Mutational analysis of a minibinder against a Drosophila willistoni protein

The target was a single domain-containing protein from Drosophila willistoni, and the sequence used may represent one domain of it. The site lay mostly on β-strands, comprising an N-terminal segment and a neighbouring patch of aromatic and aliphatic side chains with polar residues among them.

Target sequence: MAEINYEIFADSDYPNQCVLRTPERGVNVVIDNGQSRRHPSKCSEIVCGRNGWALVYSCNPRSPPDGCEFTDYINFNASYPKCCKRALKCNDVKSNDS

Starting binder, 64 residues: QLNPRMRMKPANEEEGYRQMREWRERFLRELEKRGPSPESEKFLEDFDYLLELLERRFRKMKNQ

Structure prediction before any mutation:
């Protein structure tokens, strides 16, 4: 499931919309009131409300099981939350590392 | 000025909705101590709009 934050993305040039900006592009994504969109560069979804207020859904910030670590995203380009799945690399066999 | 910060880590969207409602109730109690203002009423309207959107999302999931 998700971490949910309540954040503001207001921009006076885009009333009643949620605006995501980057330094490189300026306006990157504009979301209409009542709509949702995938974040352009994160496995996250933005649910846009009124006056630029939004709910920001992100992947569950969980730790890997003992003896394991998270590696690459399995399907990063999928829709949220399917993009949240990450591969595990586990130390289930002792190796002869130098 | 009202500058509430809300960050939640609910197990599912229904719990997220319930946590938002609980946060709203705490916020409303603080407003009663300070008295309502145009800014706080607008904030609640915008917050309630999102609360309704979240409710619609989890109800759609439960009906599938």
């Amino acid at each position: 499931m998700a971490e949910i934050n309540y954040e503001i993305f207001a921009d006076s040039d885009y009333p009643n919309q949620c605006v995501l900006r980057t330094p490189e592009r300026g306006v990157n994504v504009v979301i209409d009131n009542g709509q949702s969109r995938r974040h352009p560069s994160k496995c996250s979804e933005i649910v846009c409300g009124r006056n630029g207020w939004a709910l920001v859904y992100s992947c569950n910030p969980r730790s890997p099981p003992d003896g394991c670590e998270f590696t690459d995203y399995i399907n990063f380009n999928a829709s949220y939350p399917k993009c949240c799945k990450r591969a595990l690399k586990c130390n289930d066999v002792k190796s002869n590392d130098s | 000025q009202l500058n509430p910060r809300m960050r939640m880590k609910p197990a599912n969207e229904e719990e997220g909705y319930r946590q938002m409602r609980e946060w709203r109730e705490r916020f409303l109690r603080e407003l009663e101590k300070r008295g309502p203002s145009p800014e706080s009423e607008k904030f609640l309207e915008d917050f309630d709009y999102l609360l309704e959107l979240l409710e619609r999302r989890f109800r759609k999931m439960k009906n599938q």

All structures were predicted, and each outcome reflects a computed assessment of the modelled interface rather than a measurement.

In the starting model, the binder's N-terminal loop ran alongside a target strand, with binder Met6 and Met8 making main-chain hydrogen bonds to target Tyr6 and Ile4, respectively. From the binder's first helix, Glu13 rested against target Tyr57 and Met20 against target Leu55. The second helix placed Phe43, Phe47, Tyr49 and Leu50 on a surface that included target Tyr6, Gly49, Trp53 and Leu55, and formed salt bridges with target Glu45 and Arg50. Each trial introduced mutations into the incumbent, the best design up to that point, and was compared with it.

Trial 1. The mutation p.Arg7Asn was predicted to leave binding essentially unchanged and was not kept. In the binder's loop, Arg7 had formed a salt bridge with target Glu3 and a hydrogen bond with target Asn5, whereas the shorter, neutral asparagine made no persistent contact. These polar interactions therefore appeared to contribute little net stability.

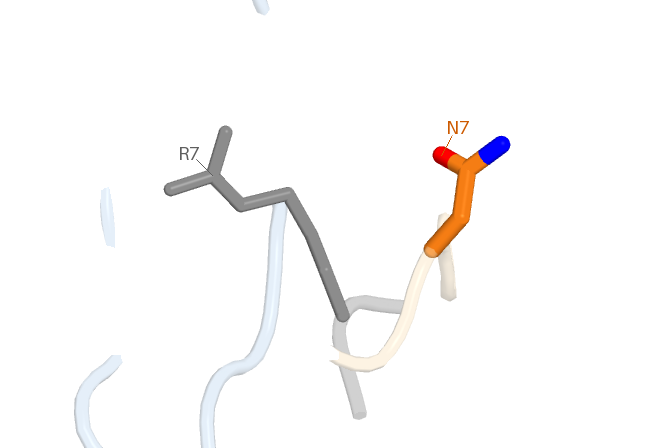
Close-up of p.Arg7Asn with the earlier binder superposed on the new pose, the old side chain gray and the new one orange; target residues, blue when shown, are too distant to appear. Here and below, any dashes link polar atoms that lie close in one sampled model; some don't hold up in repeat predictions, and the text doesn't count them.

Trial 2. The pair p.Leu50Phe + p.Leu54Arg was predicted to destabilize the complex severely and was discarded. On the second helix, Leu50 had nestled among target Tyr6, Val47, Gly49, Trp53, Ala54 and Leu55, while Leu54 had touched target Leu55. The mutant could not be placed reliably on the target. A bulky ring in a close-fitting site, a charge beside a hydrophobic surface, or both could have been responsible.

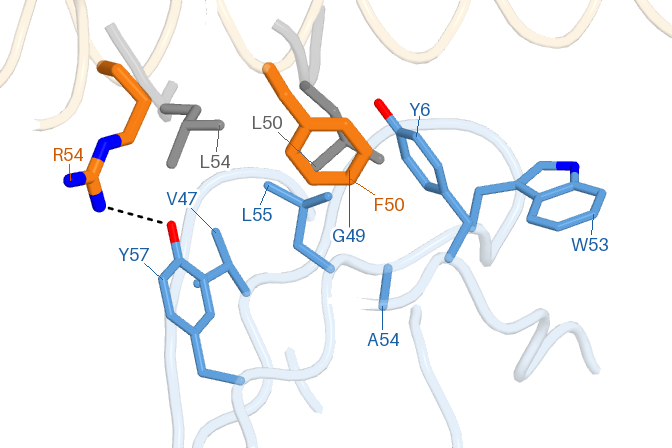
The mutations p.Leu50Phe + p.Leu54Arg with target Tyr6, Val47, Gly49, Trp53, Ala54, Leu55 and Tyr57.

Trial 3. With p.Glu45Ala, the design matched the incumbent in silico and did not replace it. Binder Glu45, on the second helix, had formed a salt bridge with target Arg50, which alanine only grazed. Binder Asp46 also stopped packing against that arginine. The bridge from position 45 seemed dispensable, as is common for ion pairs that compete with water.

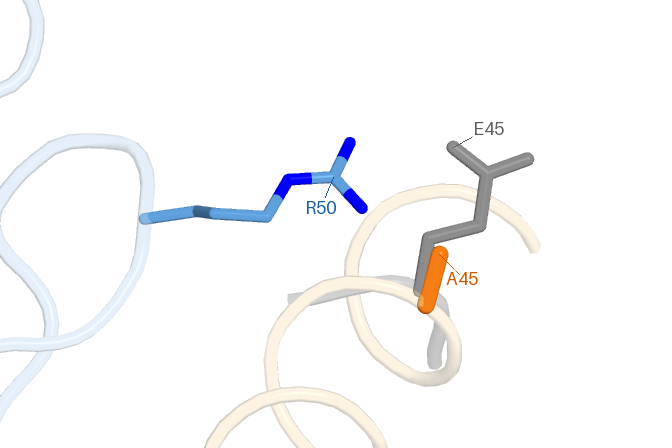
The mutation p.Glu45Ala beside target Arg50.

Trial 4. Combining p.Lys42His + p.Tyr49Thr was predicted to weaken binding greatly, so the incumbent stood. Of these second-helix residues, Lys42 had scarcely reached target Asn51, whereas Tyr49 had hydrogen-bonded to target Asn33 and lain against Asn33, Gly34, Gly49 and Arg50. No dependable binding mode emerged for the mutant. Loss of the tyrosine was the likelier cause, since threonine cannot cover glycine-exposed backbone as a flat ring can, but neither mutation was tested alone.

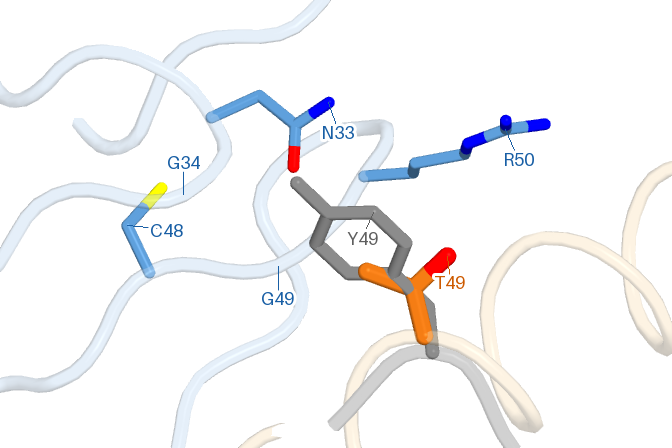
The mutation p.Tyr49Thr with target Asn33, Gly34, Cys48, Gly49 and Arg50.

Trial 5. The variant p.Lys9Tyr + p.Asp46Asn outperformed the incumbent in silico, and both mutations were carried forward. In the loop, Tyr9 kept the lysine's contact with target Pro61 and added packing against target Glu3. On the second helix, Asn46 gave up the salt bridge to target Arg50 but still hydrogen-bonded to target Asn51 and touched Trp53. Elsewhere, new hydrogen bonds linked the binder's Pro4 backbone to target Tyr6 and binder Arg57 to target Tyr57, while binder Leu50 and Leu54 lost some packing. The broad ring may have seated the loop better, although the gain could not be assigned to either mutation.

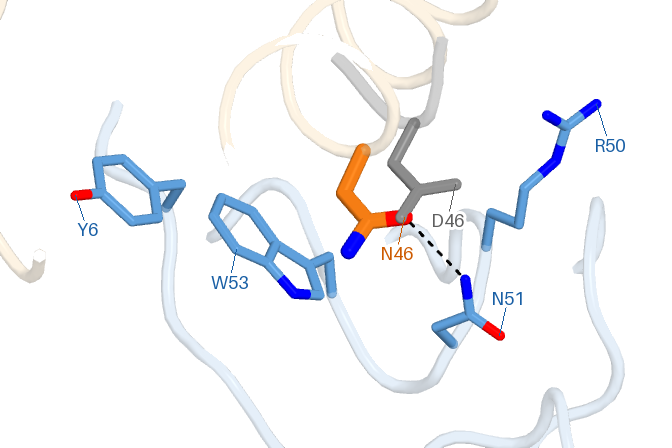
The mutation p.Asp46Asn with target Tyr6, Arg50, Asn51 and Trp53.

Trial 6. Introducing p.Ala11Gly was predicted to diminish binding, and alanine was retained. This loop residue had only brushed target Met1, and glycine made no lasting contact. Other loop interactions shifted: binder Pro4 lost its hydrogen bond to target Tyr6 and binder Met6 lost packing against target Asn5 and Tyr6, although new contacts formed, including a salt bridge from binder Arg5 to target Glu3. Glycine's flexibility may have made the bound conformation more costly to adopt.

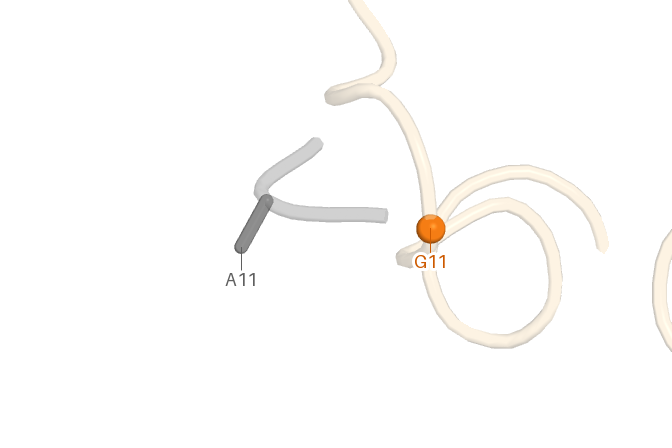
The mutation p.Ala11Gly, with the earlier binder superposed on the new pose and no target residue near enough to draw.

Trial 7. The double mutant p.Tyr9Leu + p.Glu13Arg underperformed in silico by a wide margin and was dropped. Leu9 preserved the loop's contacts with target Glu3 and Pro61. On the first helix, however, Glu13 had touched target Met1 and Tyr57 and hydrogen-bonded to the latter, and arginine maintained none of this. The hydrogen bonds from binder Pro4 and Arg57 also disappeared. The contacts pointed to the loss of an acceptor and the charge reversal at position 13, without excluding a role for position 9.

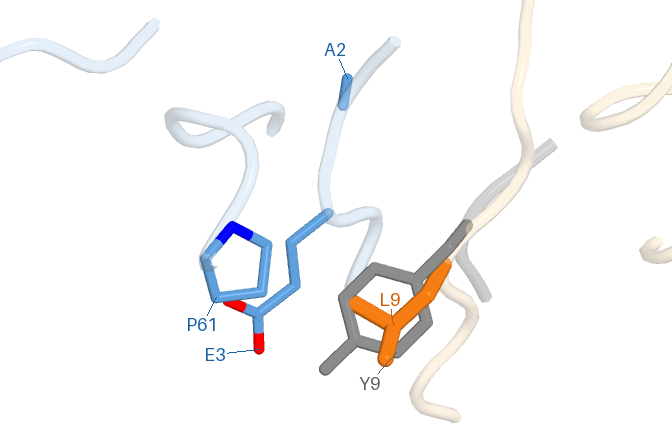
The mutation p.Tyr9Leu with target Ala2, Glu3 and Pro61.

Trial 8. On its own, p.Leu50Val was predicted to weaken binding and was not adopted. In the incumbent, Leu50 had contacted target Trp53, Ala54 and Leu55, whereas valine contacted target Tyr6 and Leu55. Other contacts were both gained and lost, the losses including that between binder Glu13 and target Tyr57. Shorter and less suited to a helix, valine probably fitted this hydrophobic site less well.

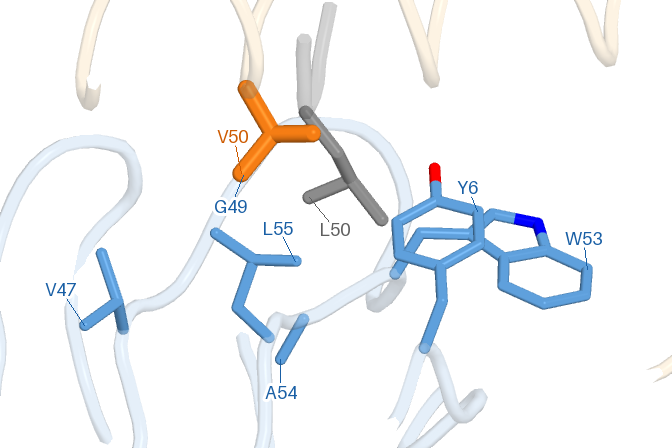
The mutation p.Leu50Val among target Tyr6, Val47, Gly49, Trp53, Ala54 and Leu55.

Trial 9. The loop mutation p.Met8Ile was predicted to strengthen binding, giving a new incumbent. Like methionine, isoleucine lay against target Ile4 and shared a main-chain hydrogen bond with it. Binder Asn3 gained a hydrogen bond to target Tyr6, and binder Arg57 recovered its salt bridge with target Glu45. Because β-branched residues favor an extended backbone, isoleucine may have steadied the pairing with the target strand.

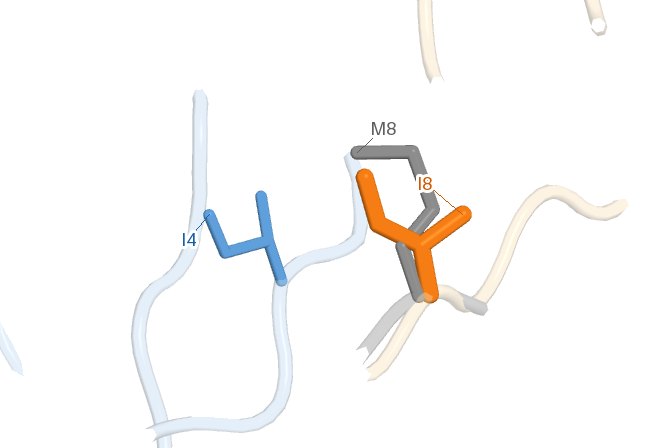
The mutation p.Met8Ile beside target Ile4.

Trial 10. Together, p.Asn3Val + p.Pro4Asp were predicted to destabilize the complex, and neither was kept. Binder Asn3 and the Pro4 backbone had each hydrogen-bonded to target Tyr6. Their replacements held no consistent contact, and binder Leu50 also lost touch with that tyrosine. Removal of the amide, loss of proline's rigidity or the added charge may have released this end of the loop.

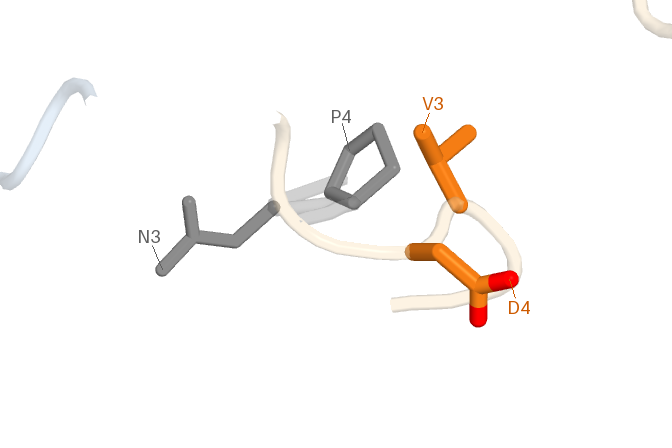
The mutations p.Asn3Val + p.Pro4Asp, with the earlier binder superposed on the new pose and no target residue in drawing range.

Trial 11. The combination p.Asn46Phe + p.Leu54Ala performed on a par with the incumbent in silico and was not carried forward. Phe46 lay against target Asn51 and Trp53 without the former hydrogen bond, and Ala54, like leucine, only skimmed target Leu55 and Tyr57. Binder Pro10 and Ala11 gained main-chain hydrogen bonds to target Ala2 and Met1, while binder Asn3 and Glu13 lost their hydrogen bonds. Both helical positions seemed tolerant, although opposing effects could have cancelled.

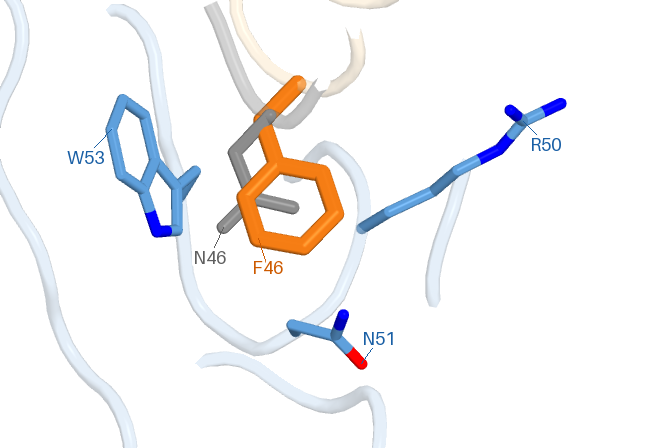
The mutation p.Asn46Phe with target Arg50, Asn51 and Trp53.

Trial 12. The mutation p.Ile8Val was predicted to boost binding, and this design became the incumbent. Valine kept both the main-chain hydrogen bond and the packing with target Ile4. Binder Asn3 now touched target Ile8 and binder Arg7 packed against target Asn5, while the salt bridge from binder Glu45 to target Arg50 was lost. The unchanged contacts at binder position 8 did not explain the gain; possibly a smaller β-branched residue let the loop settle more closely.

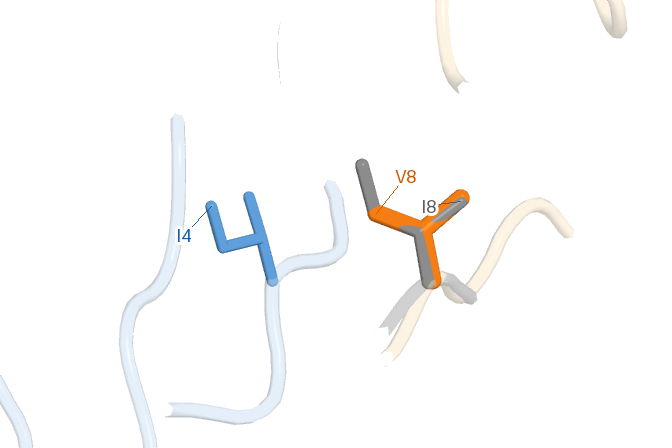
The mutation p.Ile8Val beside target Ile4.

Trial 13. For p.Arg7Lys, no appreciable change in binding was predicted, and arginine stayed. Lysine rested against target Glu3 and Asn5 but lacked the arginine's salt bridge to Glu3. As in trial 1, the loop appeared not to depend on this ion pair.

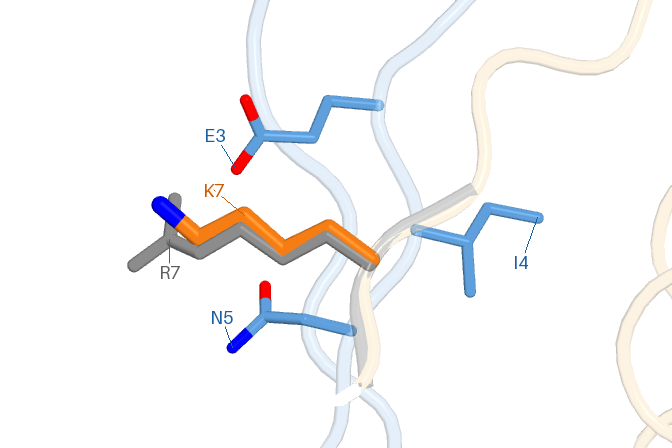
The mutation p.Arg7Lys with target Glu3, Ile4 and Asn5.

Trial 14. The design carrying p.Asn3Asp underperformed the incumbent in silico and was set aside. Binder Asn3 had hydrogen-bonded to target Tyr6 and touched target Ile8, and aspartate sustained neither interaction. The two side chains are nearly the same size, which suggested that neutrality or the ability to donate a hydrogen bond mattered here. Valine, which also lost contact in trial 10, likewise lacks a side-chain donor.

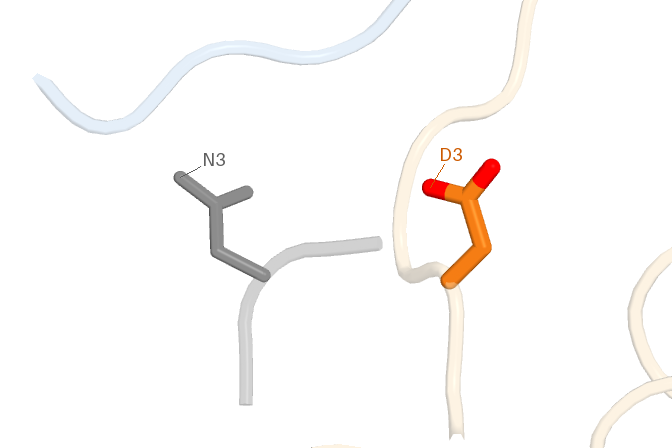
The mutation p.Asn3Asp, with the earlier binder superposed on the new pose and no target residue close enough to show.

Trial 15. The pair p.Arg5Lys + p.Arg7Lys left the predicted stability of the complex about the same and was not retained. Neither side chain at loop position 5 engaged the target steadily. Lys7 this time kept the salt bridge to target Glu3 but not the packing against target Asn5. Binder Arg57 lost its bridge to target Glu45 at no evident cost.

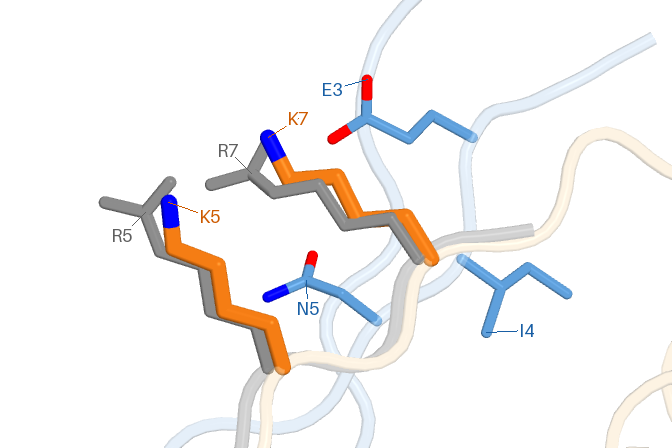
The mutations p.Arg5Lys + p.Arg7Lys with target Glu3, Ile4 and Asn5.

Trial 16. The mutation p.Lys60Ala was neutral in silico, leaving the incumbent in place. Near the end of the second helix, neither lysine nor alanine made a sustained contact with the target, consistent with a position outside the interface.

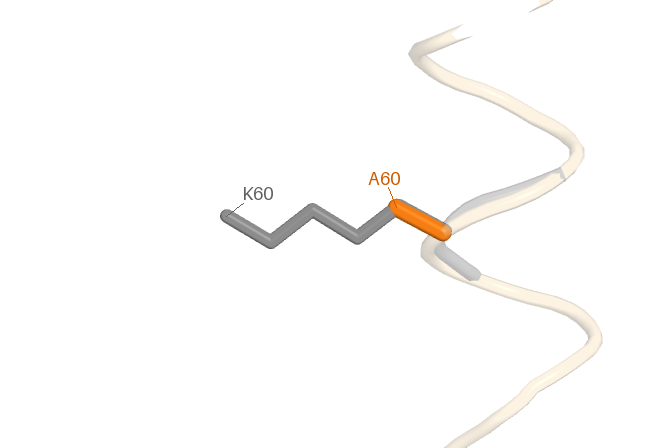
The mutation p.Lys60Ala, with no target residue near enough to draw.

The best design overall came from trial 12 and differed from the start by p.Met8Val + p.Lys9Tyr + p.Asp46Asn. It far outperformed the starting binder in silico, and its interface was predicted with confidence.

Final binder: QLNPRMRVYPANEEEGYRQMREWRERFLRELEKRGPSPESEKFLENFDYLLELLERRFRKMKNQ

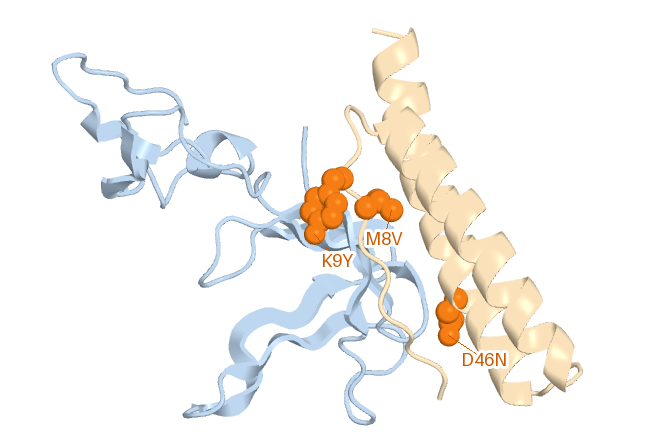
The whole final complex, with the target pale blue, the binder pale orange and the side chains that differ from the start as orange spheres.

The predictions favored a binder whose loop paired with the target's N-terminal strand. At binder position 8, against target Ile4, a small β-branched side chain did best, with valine ahead of isoleucine and isoleucine ahead of methionine. A neutral amide was preferred at binder position 3, beside target Tyr6 and Ile8. Binder Tyr9 and Asn46 were favored as a pair, although their separate contributions remained unknown.

On the helices, the predictions favored leucine at binder position 50, against target Trp53, Ala54 and Leu55. Evidence from double mutants also supported keeping the aromatic binder Tyr49 over target Asn33 and Gly49, and the acidic binder Glu13 beside target Tyr57. Salt bridges from binder positions 7 and 45 appeared optional, and positions 5 and 60 tolerated the mutations tried. The changes to avoid, on these predictions, were aspartate at binder position 3, glycine at 11 and valine at 50, along with the paired mutations that removed Asn3 and Pro4, reversed the charge at 13, removed the ring at 49, or put a larger ring at 50 with a charge at 54.